The starting design is an 82-residue minibinder whose three helices lie against an ATPase from Ruminococcus. Every structure and outcome here comes from computation, and none has been measured.

Target sequence: MDIISEILETDRLAEQKLEEAKEKRSSMLLECELEAAEIREDAKNKVEEYRRKKLEESGAGTQDSQLKESGKAQLKALNDAYDNNHEKWENDIVAAITG

Starting design: SENEELLEGAAKLFNALKNLARPAKEAVKTKGSPKAAEVLKFLLEFMEEAFELIESLVKASGDEDEMEMVKELAEELEEVLS

Predicted structure:
């Protein structure tokens, strides 16, 4: 009886969290599109400046390299979490479907 | 380039998470499973983190084609949630 109430409450909370996440993502995507458009214009201007300078003689872009290093670490962490957990997640899902 | 490799890797991870989230959502809807609901909650959090990584990489590149991919992935995430 207490277990059944907890199961239904957990299901309701999960649906609530999903709806809240959906709203947050939609708002973030709109802001991302606006910022991406501004960044794209800025990047276009910088690329033309680099081309005029003939970048073959000098390398610049250290800040972009730091962002790439952070992205590599972030992707590795997410892949490690997936690799460590996906079999458990798959087993839990299969058990939920068959049980 | 390295940015394109990171983007491809993040997109592959997003799709792998999506492919688990769909059956988890179905198990929640049809069985009311608290384990499936908990798994779905983790999957959505990881999908959001992977999506945020994709967004940050696309912002850094400013590529129009990659912006379109971000929009498609956002629509796929919404579909999983609906």
């Amino acid at each position: 009886m207490d277990i059944i109430s907890e199961i239904l409450e957990t299901d309701r909370l999960a649906e609530q969290k999903l709806e809240e996440a959906k709203e947050k993502r939609s708002s973030m995507l709109l802001e991302c599109e606006l910022e991406a458009a501004e960044i794209r214009e800025d990047a276009k201007n910088k690329v033309e400046e680099y081309r005029r300078k003939k970048l073959e003689e000098s390398g610049a872009g250290t800040q972009d390299s730091q962002l790439k290093e952070s992205g590599k670490a972030q992707l590795k962490a997410l892949n490690d979490a997936y690799d460590n957990n996906h079999e458990k997640w798959e087993n839990d899902i299969v058990a939920a479907i068959t049980g | 380039s390295e940015n394109e490799e990171l983007l491809e890797g993040a997109a592959k991870l997003f799709n792998a998470l999506k492919n688990l989230a769909r059956p988890a959502k179905e198990a929640v809807k049809t069985k009311g499973s608290p384990k499936a609901a908990e798994v779905l909650k983790f999957l959505l959090e990881f999908m959001e983190e992977a999506f945020e990584l994709i967004e940050s990489l696309v912002k850094a590149s400013g590529d129009e084609d990659e912006m379109e991919m971000v929009k498609e992935l956002a629509e796929e995430l919404e579909e999983v949630l609906s």

The binder's first helix runs along a helical stretch of the target from Lys68 to Ile97. Its second helix follows alongside, meeting target Leu75, Leu78 and Trp89, while its third touches target residues between Leu18 and Leu29. Each mutant carries substitutions in the binder and is compared with the reference, the best design so far.

## Position 15

What happens on changing asparagine 15 to glutamine in the first helix? Predicted affinity holds level, so the reference stays. Neither amide has a lasting contact with the target, although the pose shifts and binder Val28 gains a backbone hydrogen bond to target Arg25.

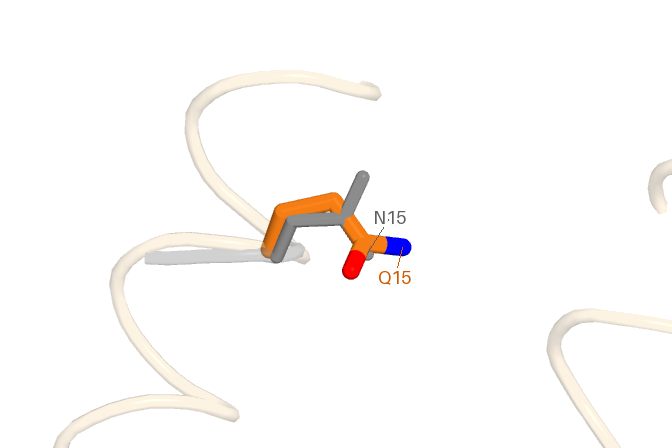
Asparagine 15 to glutamine, with the old binder laid onto the new pose, the old side chain gray and the new orange; target residues, blue in close-ups, are too distant to appear. Dashes in these pictures mark polar contacts in a single prediction; some don't hold up in repeat predictions, and the text doesn't count them.

## Position 46

How does phenylalanine 46 to leucine fare in the second helix? Predicted affinity rises, and this mutant becomes the reference. Both side chains rest against target Ala81 and Trp89, so the smaller leucine may simply fit better. As the pose shifts, binder Leu13 gains target Asn79 and binder Leu17 leaves target Tyr82.

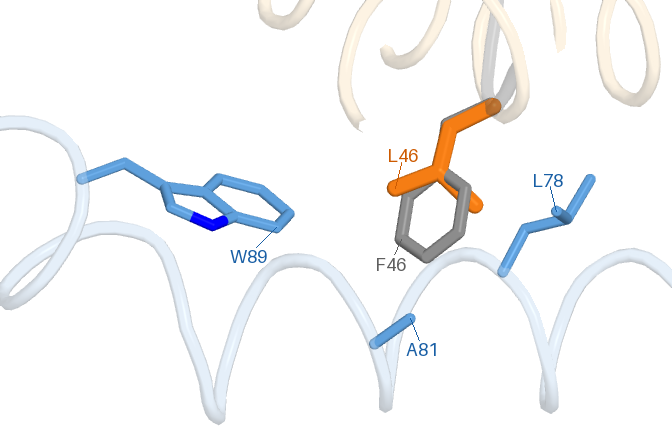
Phenylalanine 46 to leucine beside target Leu78, Ala81 and Trp89, overlaid in the new pose.

## Position 42

One turn away, what does phenylalanine 42 to glutamine do? The mutant is expected to be a stronger binder and is carried forward. Phenylalanine only grazes target Trp89, whereas glutamine lies against it and forms a hydrogen bond. Tryptophan's ring NH can donate to an amide oxygen, which plausibly explains the gain.

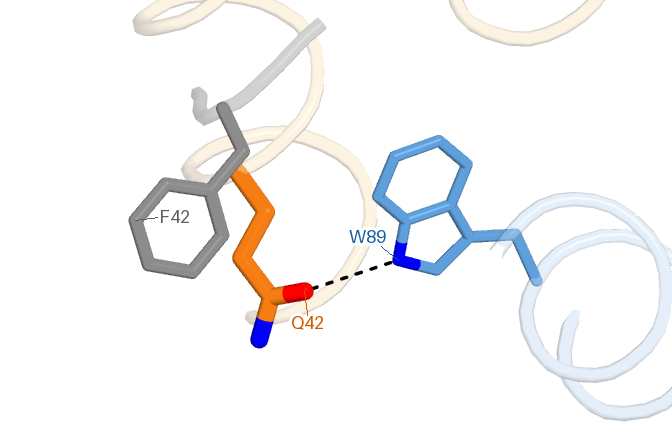
Phenylalanine 42 to glutamine beside target Trp89.

## Position 2

Does shortening glutamate 2 to aspartate, at the start of the first helix, matter? The mutant ranks about the same and is not kept. A faint contact with target Lys72 gives way to packing and a salt bridge with target Lys68, and binder Ser33 meets target Ala96. A charge pair near a chain end may be too exposed to add much.

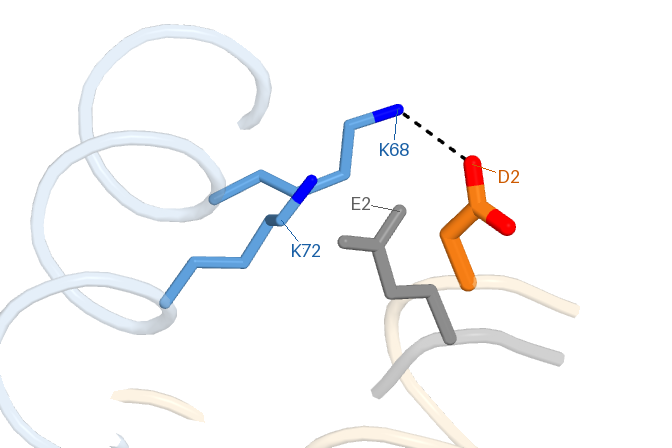
Glutamate 2 to aspartate near target Lys68 and Lys72.

## Positions 53 and 59

What follows from leucine 53 to phenylalanine with lysine 59 to isoleucine, both in the second helix? Predicted affinity hardly moves, and the reference stands. Phe53 keeps leucine's contacts with target Gly71, Gln74 and Leu75 and adds Leu78, which binder Glu49 loses. Ile59 stays against target Tyr50 without lysine's backbone hydrogen bond. The first helix gains contacts with target Leu75 and Tyr82, so gains and losses may cancel.

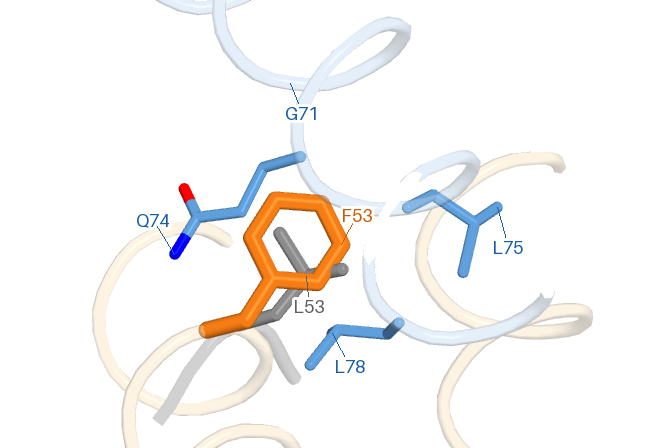
Leucine 53 to phenylalanine among target Gly71, Gln74, Leu75 and Leu78.

## Position 78

In the third helix, what is the effect of glutamate 78 to methionine? The ranking is essentially unchanged, so glutamate stays. Methionine gives up the packing and salt bridge with target Arg40 and finds no steady partner. The pose shifts, and binder Lys31 leaves target Ile97. The bridge appears to be dispensable.

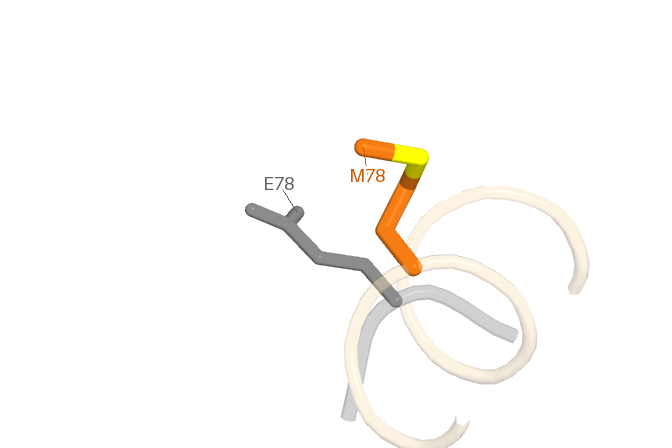
Glutamate 78 to methionine, overlaid in the new pose, with no target residue near enough to draw.

## Position 49

What about glutamate 49 to glycine, midway along the second helix? Predicted affinity is much the same, and the reference remains. Glutamate leans on target Leu78, which glycine scarcely reaches, and binder Lys31 again loses target Ile97. Glycine usually destabilizes helices, yet no clear cost appears here.

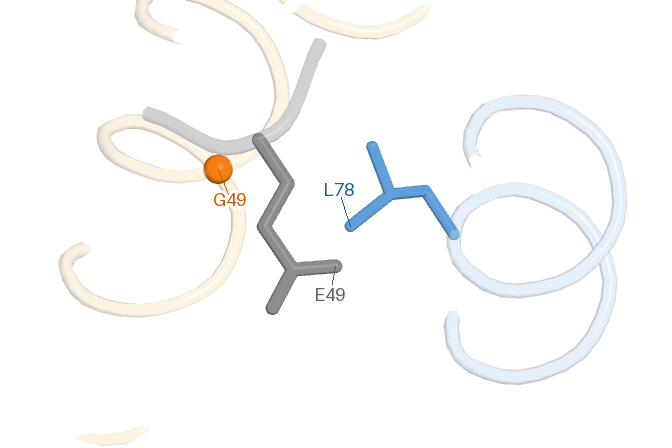
Glutamate 49 to glycine beside target Leu78.

## Position 59

How does lysine 59 to isoleucine behave alone? It ranks level with the reference and is set aside. Both residues touch target Tyr50, but only lysine makes the backbone hydrogen bond, suggesting that this bond contributes little.

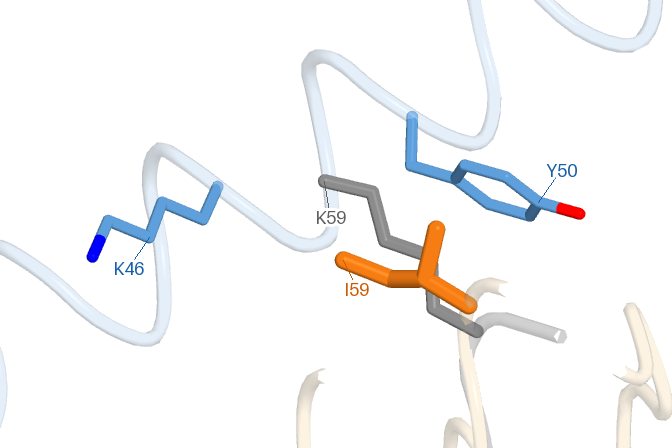
Lysine 59 to isoleucine near target Lys46 and Tyr50.

## Positions 3 and 16

What comes of pairing asparagine 3 to methionine with alanine 16 to leucine in the first helix? The modelled interface improves, and both enter the reference. Asparagine merely brushes target Gln63 and Lys68, while methionine settles against Leu67 and Lys68. Binder Leu16 keeps alanine's partner, target Tyr82. Either larger side chain could bury more nonpolar surface, and their contributions cannot be separated.

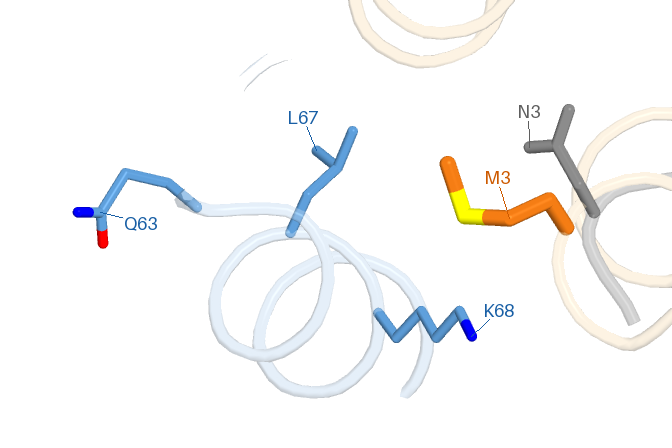
Asparagine 3 to methionine near target Gln63, Leu67 and Lys68.

## Position 81

Near the end of the third helix, does leucine 81 to isoleucine make a difference? Predicted affinity stays about where it is, as does the reference. Leucine has no steady contact in this reference, whereas isoleucine meets target Ala36 and Ile39. The contacts do not explain why this added packing brings no benefit.

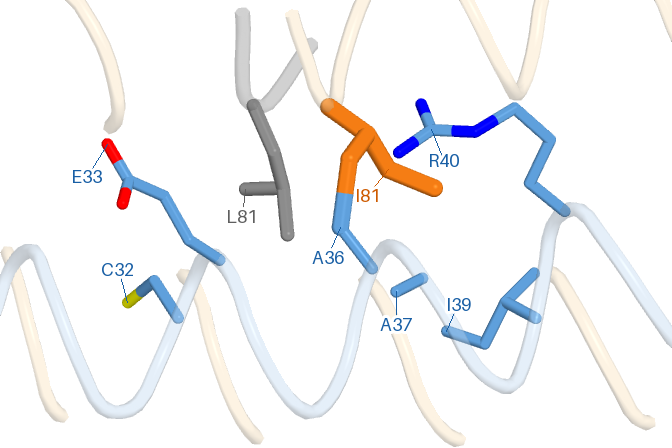
Leucine 81 to isoleucine with target residues including Ala36 and Ile39.

## Position 2 beside methionine

With binder Met3 now next door, how does glutamate 2 to aspartate fare? Again the ranking barely changes, and glutamate is retained. This time a salt bridge with target Lys72 is exchanged for packing against target Lys68. Either acid seems acceptable beside these lysines.

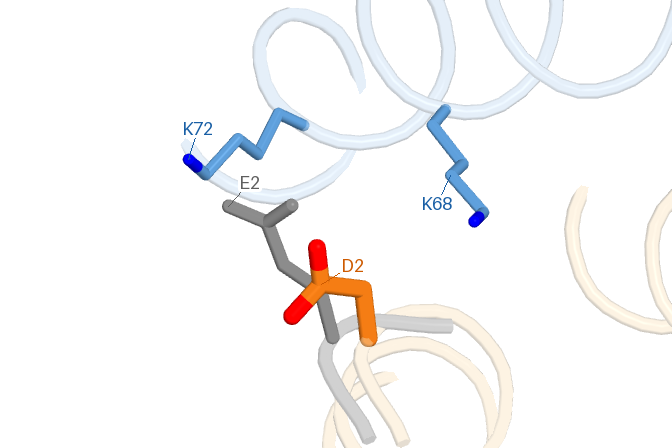
Glutamate 2 to aspartate with target Lys68 and Lys72.

## Positions 30 and 53

What results from threonine 30 to aspartate in the first helix, together with leucine 53 to asparagine in the second? Predicted affinity falls sharply, and both are discarded. Position 30 has no stable contact before or after. Asn53 keeps target Gln74 but loses Leu75. Binder Met3 and Leu57 also lose target Leu67, though binder Ala60 gains it, and binder Leu6 leaves target Gly71. A polar amide disrupting a nonpolar patch is the likely cause, but Asp30 may contribute.

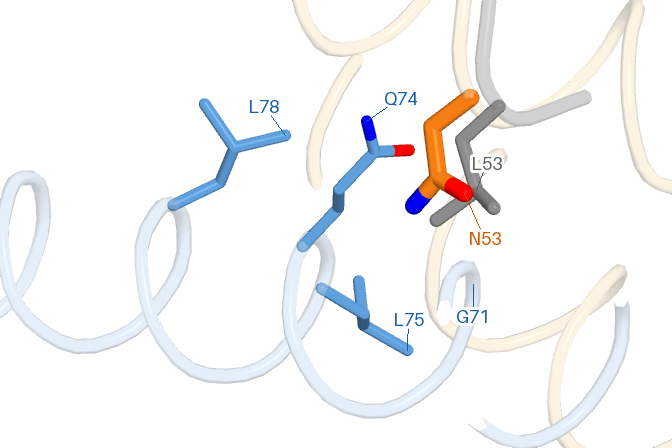
Leucine 53 to asparagine among target Gly71, Gln74, Leu75 and Leu78.

## Positions 11, 13 and 81

How does the binder respond to alanine 11 to valine and leucine 13 to valine in the first helix, plus leucine 81 to lysine in the third? Predicted affinity increases, and all three join the reference. Positions 11 and 81 lack steady contacts in either form. Val13 keeps target Leu78 but releases Asn79 and Tyr82. The pose shifts: binder Leu20 reaches target His86, and binder Leu46 and Ala50 replace Glu49 against target Leu78. The helices may be seated better, though no single substitution can take the credit.

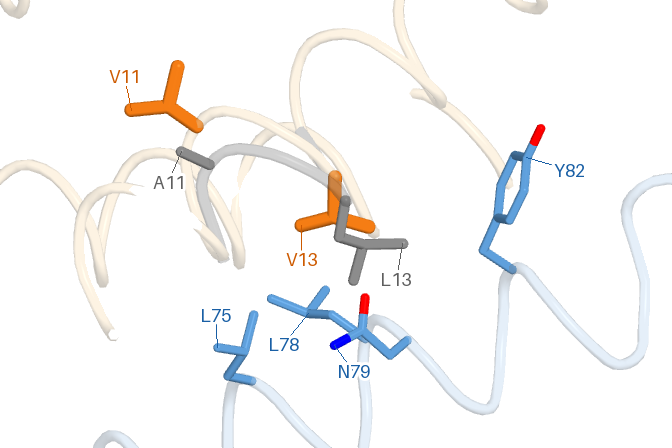
Leucine 13 to valine and alanine 11 to valine, overlaid in the new pose, with target Leu75, Leu78, Asn79 and Tyr82.

## Position 49 revisited

What if the second helix loses a charge through glutamate 49 to glutamine? The mutant is expected to bind about as well and is not adopted. Both side chains only skim target Leu78. As with glycine, the target seems to ask little of this position.

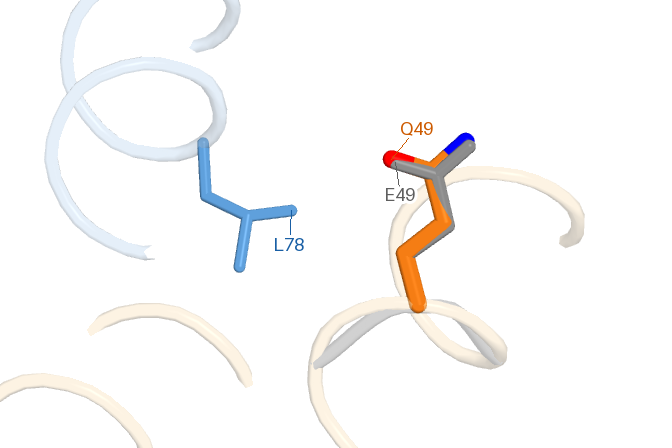
Glutamate 49 to glutamine beside target Leu78.

## Position 56

Farther along that helix, what does serine 56 to glutamine bring? The modelled interface is neither better nor worse, so serine stays. Serine grazes target Leu67, and glutamine adds only a light touch on target Gln74, probably burying little with its extra length.

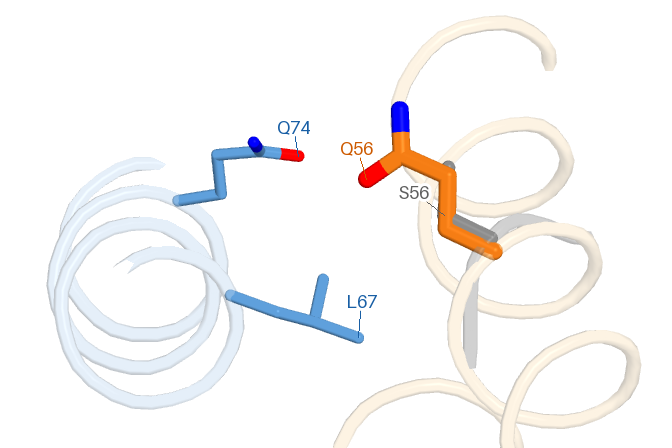
Serine 56 to glutamine near target Leu67 and Gln74.

## Positions 23, 67 and 71

What happens when proline 23 to alanine in the first helix accompanies methionine 67 to glutamate and lysine 71 to glutamate in the third? Predicted affinity is little changed, and none is kept. Ala23 sits more fully against target Ile93 than proline does, while binder Leu20 trades target Trp89 for Tyr82. The two third-helix positions have no lasting contact either way, which may be why their new charges are tolerated.

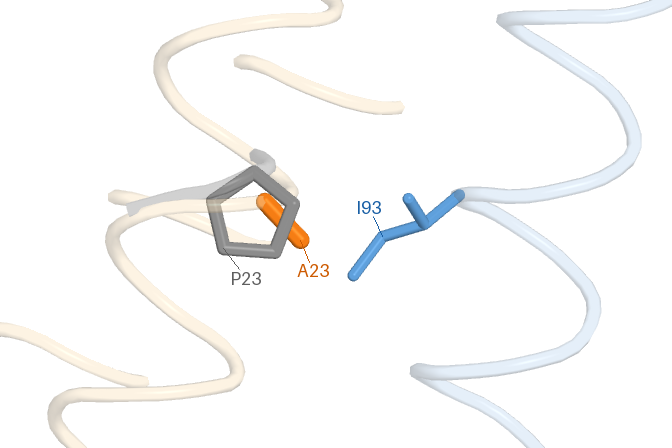
Proline 23 to alanine beside target Ile93, overlaid in the new pose.

## Positions 43, 50 and 60

How does the second helix take leucine 43 to phenylalanine, alanine 50 to threonine and alanine 60 to leucine together? The mutant ranks far lower, and the reference stands. Beforehand, Leu43 contacts target Trp89, Ala50 contacts target Leu78, and Ala60 just reaches target Asp64 and Leu67. The mutant cannot be placed reliably on the target, so its contacts are unknown. All three side chains grow, making crowding plausible, but none can be singled out.

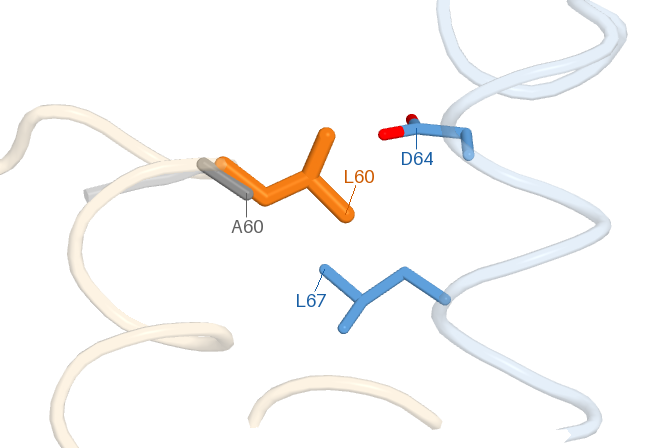
Alanine 60 to leucine near target Asp64 and Leu67, with the mutant laid onto the reference pose.

## The resulting design

The best design carries Met3, Val11, Val13, Leu16, Gln42, Leu46 and Lys81. It ranks far above the start, and its interface is predicted with confidence.

Final sequence: SEMEELLEGAVKVFNLLKNLARPAKEAVKTKGSPKAAEVLKQLLELMEEAFELIESLVKASGDEDEMEMVKELAEELEEVKS

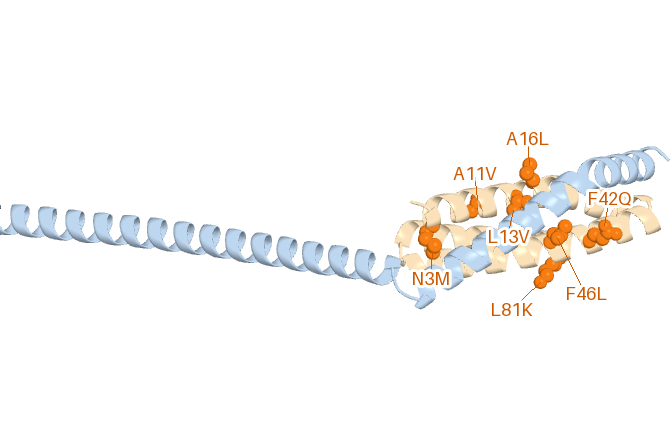
The final complex, with the target pale blue, the binder pale orange and side chains that differ from the start as orange spheres.

The predictions favor a largely nonpolar face on the binder's first two helices, covering the target from Leu67 to Ile97. At one end, binder Met3, Leu6, Leu53 and Leu57 offer sizeable hydrophobic side chains to the target's surface between Leu67 and Leu75. In the middle, compact aliphatic residues, binder Val13, Leu46 and Ala50, surround target Leu78, while binder Leu16 meets target Tyr82. Binder Leu20, Val39 and Leu43 gather around target Trp89, and binder Gln42 supplies its hydrogen bond. Leucine at 46 and glutamine at 42 have the clearest support, since each improves the prediction as a single substitution.

The predictions disfavor a small polar residue at binder position 53 and added bulk across 43, 50 and 60, though both warnings come from combined substitutions. They are largely indifferent to the changes tried at binder positions 2, 15, 49, 56, 59 and 78, suggesting that the fit of the central face matters more than salt bridges at its edges.